Engineer: The target is Thoeris protein ThsB TIR-like domain-containing protein.

Target sequence: MPKLRIYNLFISHSWRYSGEYNRLVNLLNNAPYFWWRNYSCPQHDPAVDPDSEVGRRTLTRELMNQIRPVHCVIVLSGLYVAYSYWIQKEIDIALSFGKPIIGVKPLGSERVPRMIQEVAREIVGWRTDSIISAIRRHSL

Starting minibinder: SRYEREVKSFLRKVGEYVKQGYSAEEAFRLAGERATGAMKRFYENNKDVITDAILRENLRAYEARQ

Backbone model:
């Protein structure tokens, strides 16, 4: 039996790639002997303008609150990651709190952006055992 | 990872300024203004939101790994 533990996870994603996020959540939910909590649910006011300075500060504070309690941050390393302001912000917040980052290649993906290579402690392919082992190995 | 190590090193410098009596904001600015490369960008992207809570959490995490 693996050690009993609940893993608090933040999964970095974007609205354009929500299908990959949902597939990862399903994979984690179906993994045997693996218990986790999903801290990735946004808690933002739709009236907040993410392109304004006030809006960016508000959303960043919300990300900080979401990431502060987690044991590990997972970044889906699809091609969309290299240019996203909010993905970089999530990485910087995670590392500011000392949170380990694991990169996960979506199914069918062969490329990993340089940014993910430079920030992740480990990058794994789309396999349940690989992903779960990396989470257990690196979580705080 | 290389970036993670750079961030840790930068935040240790910030912590040293806090130990000297600077506020978290002042300490972050002092370290950030002296930074180059990736850490200059890290400072500029995050200078508005790094707080005493983040610094305390980093120091707590560092002590736990000792």
């Amino acid at each position: 039996m693996p050690k009993l533990r609940i893993y608090n996870l933040f999964i970095s994603h974007s609205w354009r790639y929500s299908g990959e996020y949902n597939r990862l959540v399903n994979l984690l939910n179906n993994a045997p002997y693996f218990w986790w909590r999903n801290y990735s649910c946004p808690q933002h006011d739709p009236a907040v303008d993410p392109d304004s300075e006030v809006g960016r500060r508000t959303l960043t504070r919300e990300l900080m609150n979401q990431i502060r309690p987690v044991h590990c941050v997972i970044v889906l390393s699809g091609l969309y990651v290299a240019y996203s302001y909010w993905i970089q912000k999530e990485i910087d917040i995670a590392l500011s709190f000392g949170k380990p980052i694991i990169g996960v290649k979506p199914l069918g993906s062969e490329r990993v952006p340089r940014m993910i290579q430079e920030v992740a402690r480990e990058i794994v392919g789309w396999r349940t055992d690989s992903i779960i082992s990396a989470i257990r190995r690196h979580s705080l | 990872s290389r970036y993670e190590r750079e961030v840790k090193s930068f935040l240790r410098k910030v912590g040293e300024y806090v130990k000297q009596g600077y506020s978290a904001e002042e300490a972050f600015r002092l370290a950030g203004e002296r930074a180059t490369g990736a850490m200059k960008r890290f400072y500029e992207n995050n200078k508005d939101v790094i707080t005493d809570a983040i610094l305390r959490e980093n120091l707590r995490a560092y002590e736990a790994r000792q």

Analyst: Every structure and every effect on binding here comes from a model's predictions, with nothing measured.

Engineer: The first step is Glu4→Gln/Phe42→Ile, in the binder's first and third helices. What happens?

Analyst: The pair scores far below the start, which stays the running best. Glu4 forms a salt bridge with target Arg121, and Phe42 rests against target Asp92. The variant gives up both the charge and the ring and cannot be placed reliably, so either substitution could be responsible.

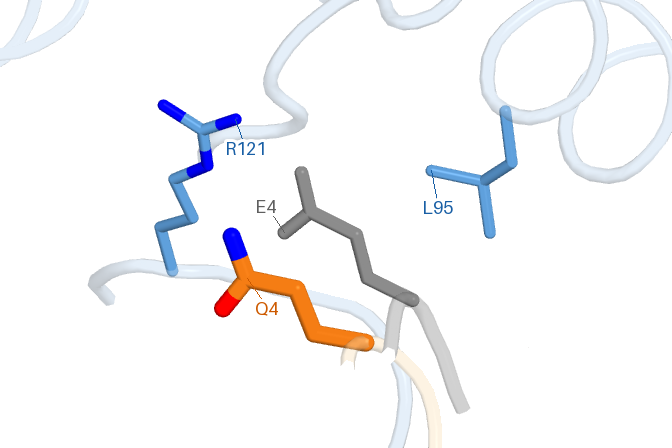
Glu4→Gln on the earlier pose near target Leu95 and Arg121, with the old side chain gray, the new one orange and target residues blue. Only one of the repeated predictions is pictured each time, with dashes for its possible hydrogen bonds; the text counts only contacts that most of the models share.

Engineer: What about Val7→Tyr/Phe42→His, in the same helices?

Analyst: That design is far less likely to bind, by the model. Val7's contact with target Leu95 and Phe42's with target Asp92 give way to an uncertain arrangement. Tyrosine may be too bulky or histidine too polar, but their effects cannot be separated.

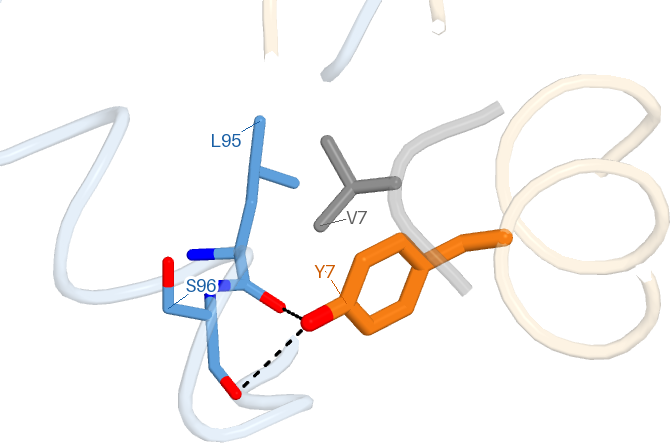
Val7→Tyr beside target Leu95 and Ser96.

Engineer: And Ile54→Val/Asn58→Phe, in the fourth helix?

Analyst: This is predicted to be helpful and becomes the running best. Val54 keeps target Met64 but releases Ser96 and Phe97, which Phe58 now covers in place of asparagine's hydrogen bond to the Ser96 backbone. Binder Ala61 also gains target Phe97, and binder Tyr62 bonds to the target's Leu95 backbone. An aromatic ring plausibly suits this patch, though neither substitution is tested alone.

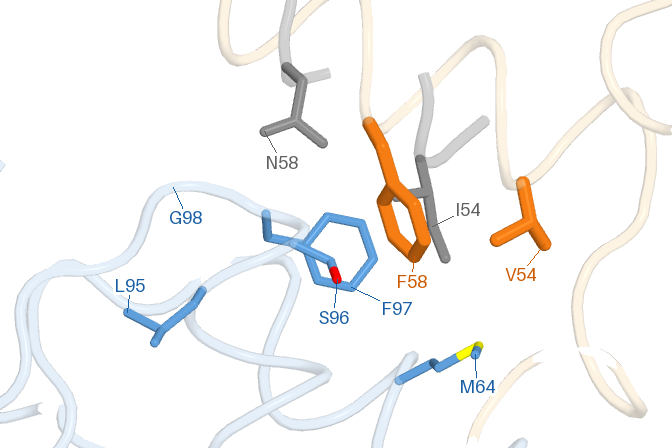
Ile54→Val/Asn58→Phe with target Met64, Ser96 and Phe97.

Engineer: From there, how does Tyr62→Glu fare, further along that helix?

Analyst: It scores far below the running best. Tyr62 hydrogen-bonds to the backbone of target Leu95 and touches Gly98, whereas the variant has no dependable placement. Glutamate's side chain cannot normally donate a hydrogen bond, which may be the trouble.

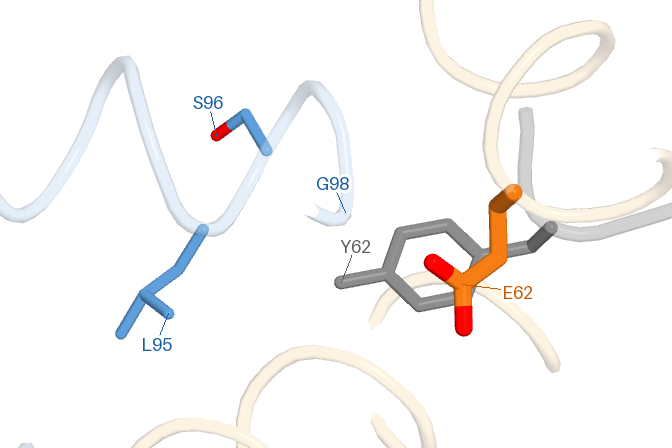
Tyr62→Glu on the earlier pose, near target Leu95, Ser96 and Gly98.

Engineer: What does Phe42→Leu do by itself?

Analyst: It is predicted to be very harmful. Phe42 lies against target Asp92, and with leucine the model is unsure how the proteins meet. Since leucine is also hydrophobic, the ring's size or flat shape seems to matter.

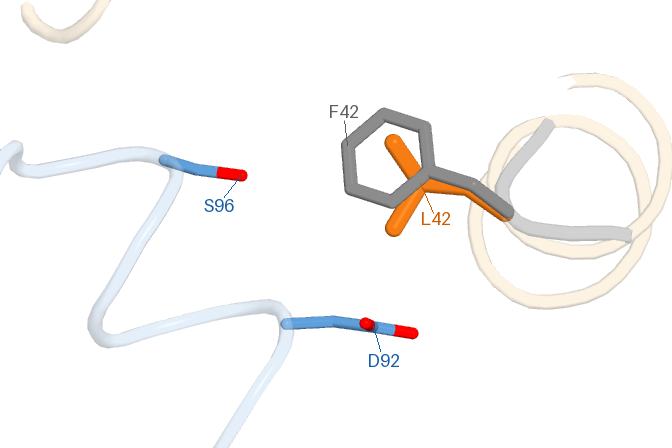
Phe42→Leu on the earlier pose, beside target Asp92 and Ser96.

Engineer: And Asn46→Arg, a helical turn away?

Analyst: The model makes it far less likely to bind. Asn46 hydrogen-bonds to target Asp92, and although arginine could in principle pair with that acid, no convincing complex emerges. It may be too long for the site.

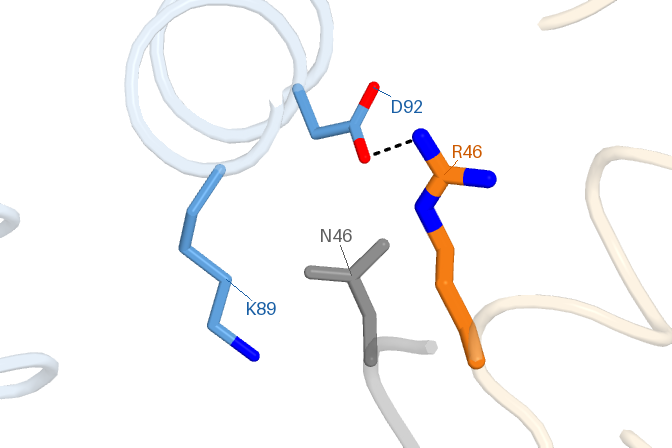
Asn46→Arg with target Lys89 and Asp92.

Engineer: How about Arg65→Lys, near the binder's C-terminus?

Analyst: It scores below the running best. Arg65 touches target Gly98 and bonds to its backbone, despite lying near the positive target Arg121. Lysine holds no lasting contact, so it appears to keep the unfavorable charge without the compensating bond.

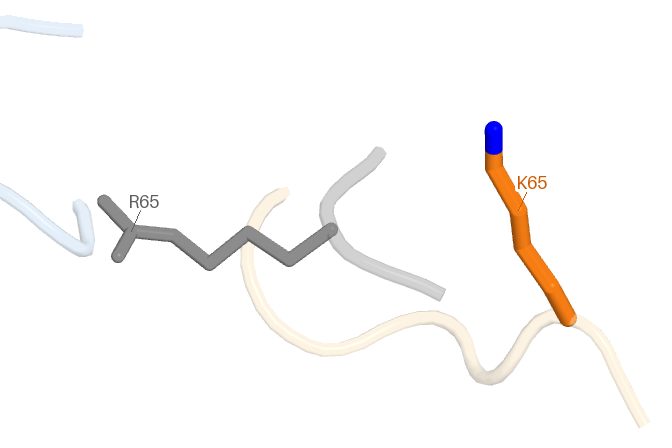
Arg65→Lys with the old binder laid onto the new pose and no target residue close enough to draw.

Engineer: At the other end, what comes of Arg2→Asn?

Analyst: It is predicted to be very harmful, and the binder's position becomes uncertain. Arg2 meets target Glu118 through a bond between backbones, which asparagine could also make, so that contact doesn't explain the drop.

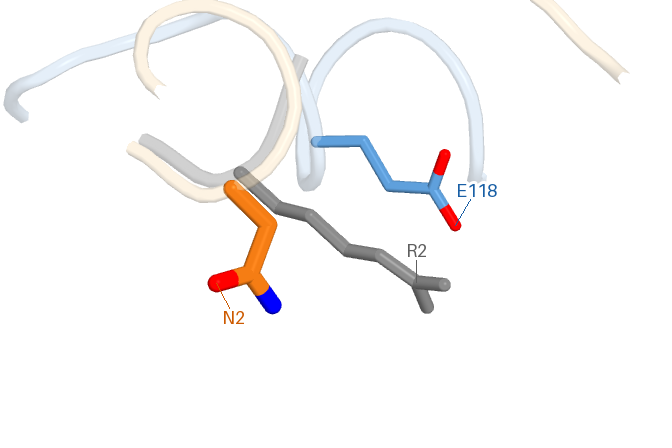
Arg2→Asn on the earlier pose, next to target Glu118.

Engineer: What about Arg65→Phe?

Analyst: It scores far below the running best, with no trustworthy docking. Phenylalanine's side chain cannot replace the hydrogen bond to target Gly98, which may account for part of the loss.

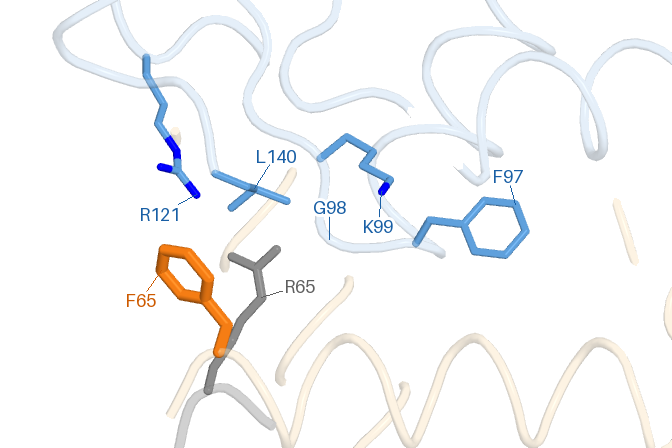
Arg65→Phe on the earlier pose, near target Phe97, Gly98 and Arg121.

Engineer: And Arg2→Glu?

Analyst: That variant is far less likely to bind, by the model. The backbone bond to target Glu118 fades to a glancing contact, binder Val49 loses target Met64, and binder Asp48 approaches the similarly negative target Glu53. Both replacements at position 2 remove a positive charge, suggesting that charge is useful near Glu118.

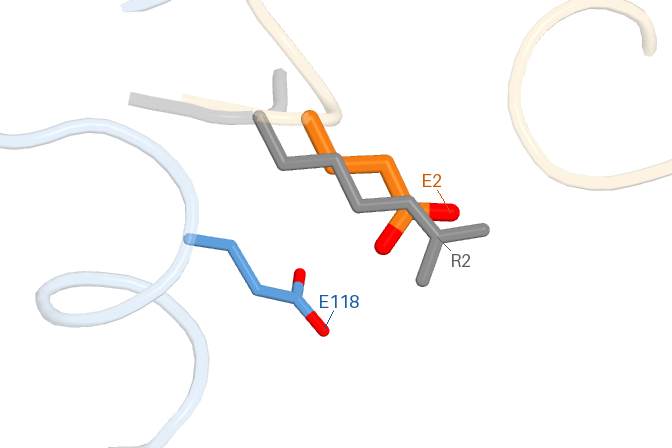
Arg2→Glu beside target Glu118.

Engineer: How does Val7→Ile do?

Analyst: It is predicted to be very harmful. Valine sits against target Leu95, and adding just one carbon leaves the model without a clear binding arrangement. That suggests little spare room at this hydrophobic contact.

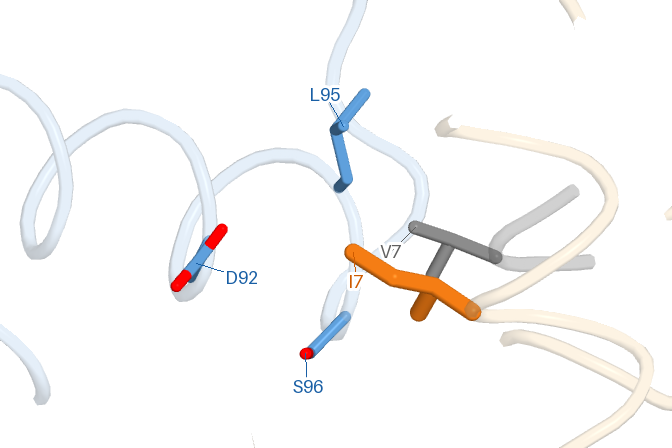
Val7→Ile with target Asp92, Leu95 and Ser96.

Engineer: What happens with Arg65→Gln?

Analyst: It scores above the running best and is carried forward. Glutamine keeps the bond to the target's Gly98 backbone without putting a positive charge beside target Arg121, a combination that lysine and phenylalanine lack and that may explain the gain. Elsewhere, binder Glu4 and Tyr62 add packing against target Arg121 and Ser96 respectively, and binder Asn46 regains a bond to target Lys89.

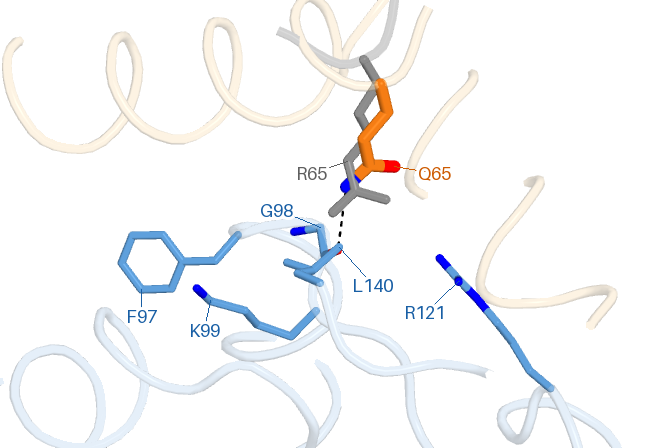
Arg65→Gln near target Phe97, Gly98 and Arg121.

Engineer: On that design, what does Phe58→Met do?

Analyst: Binding becomes far less likely, by the model. Methionine touches target Ser96 and Phe97 just as phenylalanine does, so the contacts alone give no reason. A rigid ring may fit against Phe97 better than a flexible chain.

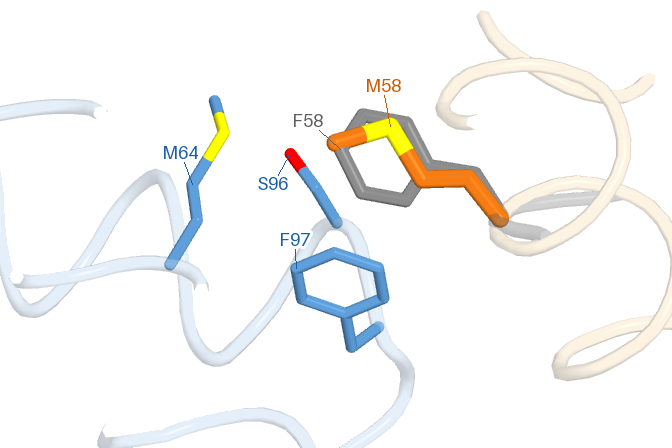
Phe58→Met with target Met64, Ser96 and Phe97.

Engineer: And Asn46→Leu?

Analyst: It is predicted to be helpful, giving a new running best. Asparagine's hydrogen bonds to target Lys89 and Asp92 give way to leucine packing against Asp92, while binder Asn45 takes over bonding to that acid. Binder Arg41 reaches target Gln88, and binder Val49 reaches target Arg61. The first helix loses some contacts, including Arg2's backbone bond, but the new division of packing and bonding around Asp92 seems to outweigh that.

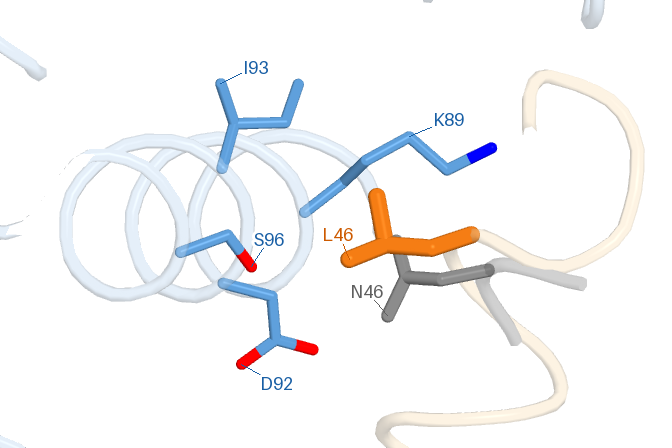
Asn46→Leu among target Lys89, Asp92, Ile93 and Ser96.

Engineer: What about Phe42→Glu/Phe58→Leu?

Analyst: The pair scores far below the running best and has no reliable placement. It removes the ring against target Asp92 and the ring against target Ser96 and Phe97. Glutamate could also repel Asp92, but this step cannot apportion the damage.

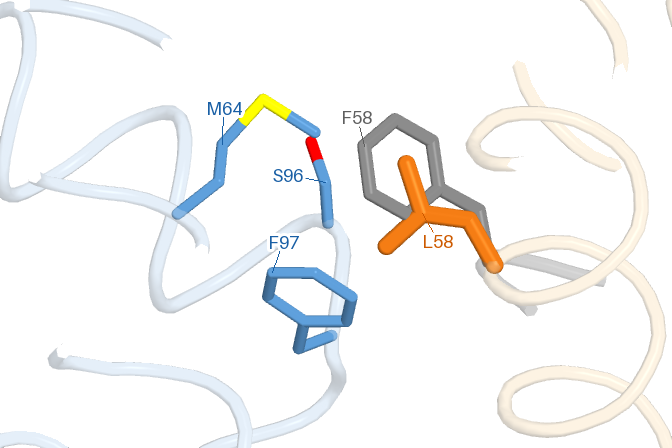
Phe58→Leu on the earlier pose, near target Met64, Ser96 and Phe97.

Engineer: How does Ala64→Glu fare, late in the fourth helix?

Analyst: It is predicted to be harmless, scoring about the same, and is not kept. Neither side chain steadily engages the target, which probably explains the tolerance. Binder Tyr62 adds packing against target Leu95 without a clear benefit.

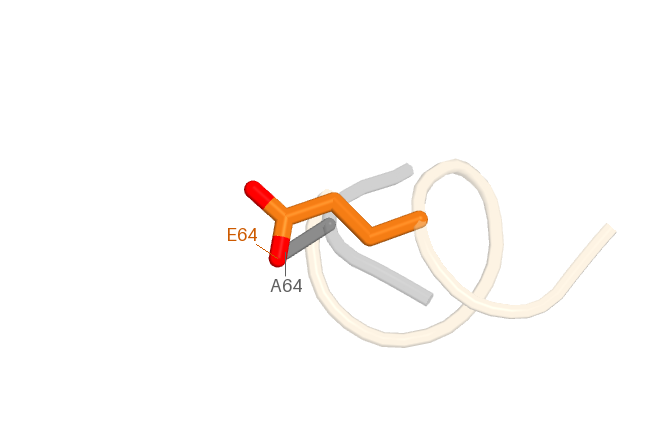
Ala64→Glu, with no target residue close enough to draw.

Engineer: And Asn45→Val, in the third helix?

Analyst: This design is far less likely to bind, by the model. Valine still touches target Lys89 but replaces the hydrogen bond to Asp92 with simple packing, and binder Arg41 loses target Gln88. Covering an acid while removing one of its polar partners is probably costly.

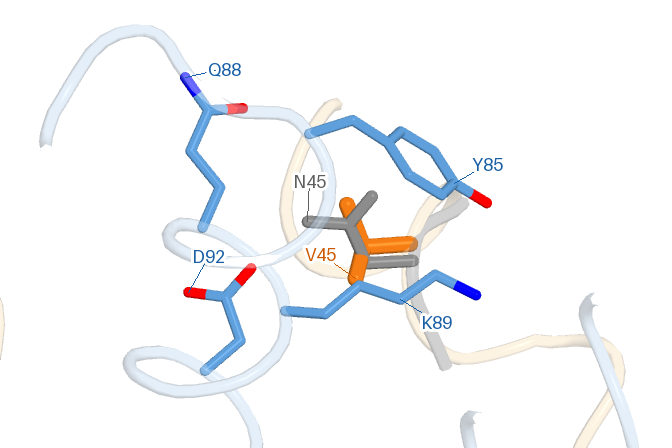
Asn45→Val with target Tyr85, Gln88, Lys89 and Asp92.

Engineer: What comes of Tyr62→Arg?

Analyst: It scores about level with the running best, so tyrosine stays. Arginine gives up the packing against target Ser96 but preserves the bond to the Leu95 backbone, while binder Gln65 gains packing against target Gly98. Together with the glutamate result, this suggests that hydrogen-bond donation matters more here than the ring.

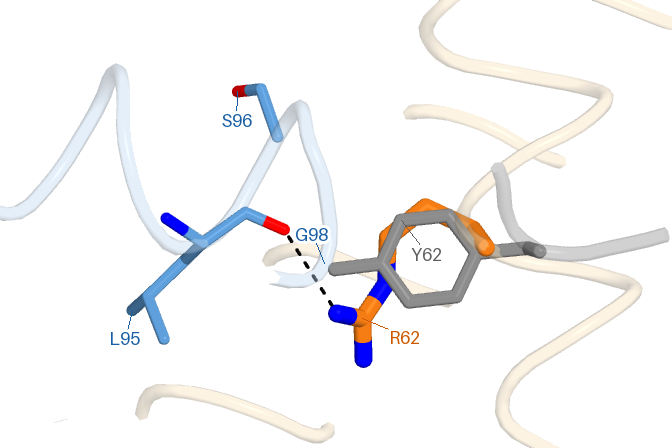
Tyr62→Arg beside target Leu95, Ser96 and Gly98.

Engineer: And Val7→Met?

Analyst: It is predicted to be very harmful. Methionine still meets target Leu95, but other contacts shift: binder Leu46 and Val49 gain target Met64 and Arg57 respectively, and binder Arg41 loses target Gln88. The longer chain may nudge the binder out of position, consistent with the poor showing of every larger residue tried here.

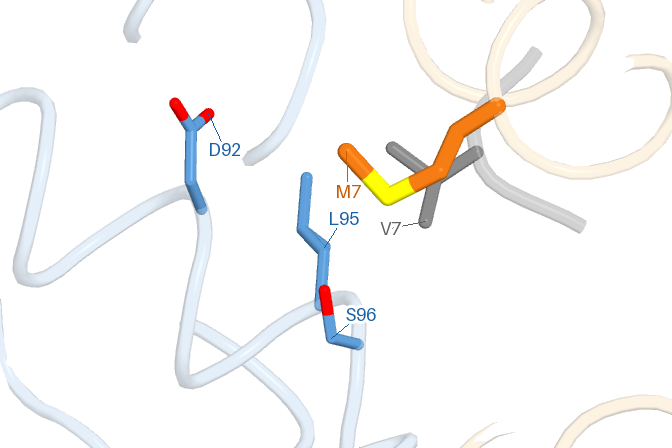
Val7→Met with target Asp92, Leu95 and Ser96.

Engineer: Which design comes out best overall?

Analyst: The one carrying Asn46→Leu/Ile54→Val/Asn58→Phe/Arg65→Gln, which scores far above the start and has a confidently predicted interface.

Its sequence: SRYEREVKSFLRKVGEYVKQGYSAEEAFRLAGERATGAMKRFYENLKDVITDAVLREFLRAYEAQQ

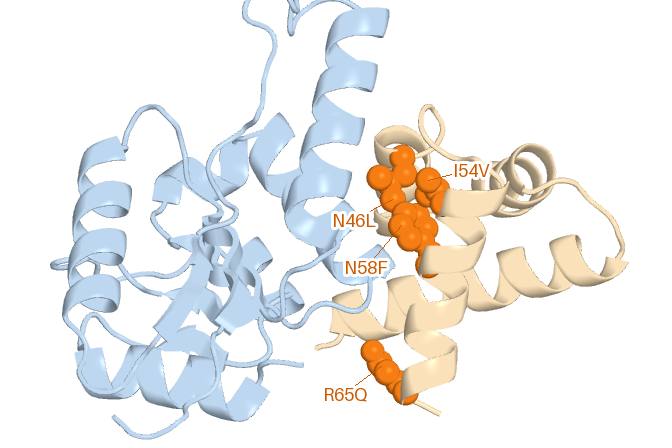
The whole final complex, with the target pale blue, the binder pale orange and side chains that differ from the start as orange spheres.

Engineer: What does this target want from a binder?

Analyst: The predictions favor close packing along the target helix bearing Asp92, Leu95, Ser96 and Phe97. On the binder, that means aromatic rings at 42 and 58, a small valine at 7, and leucine at 46 beside an asparagine at 45 that bonds to Asp92. Binder Tyr3 also bonds to that acid, Val49 and Val54 cover target Met64, and binder Glu4 and Glu57 form salt bridges with target Arg121 and Arg68, though no step isolates these contributions.

Toward the binder's ends, the predictions favor arginine at 2, a hydrogen-bond donor at 62 and neutral glutamine at 65, although Gln65 is not among the final design's steady contacts. Position 64 tolerates glutamate. They argue against enlarging position 7, trading either ring for an aliphatic chain, removing the polar group at 45, and placing arginine at 46, lysine or phenylalanine at 65, or an acid at 2 or 62.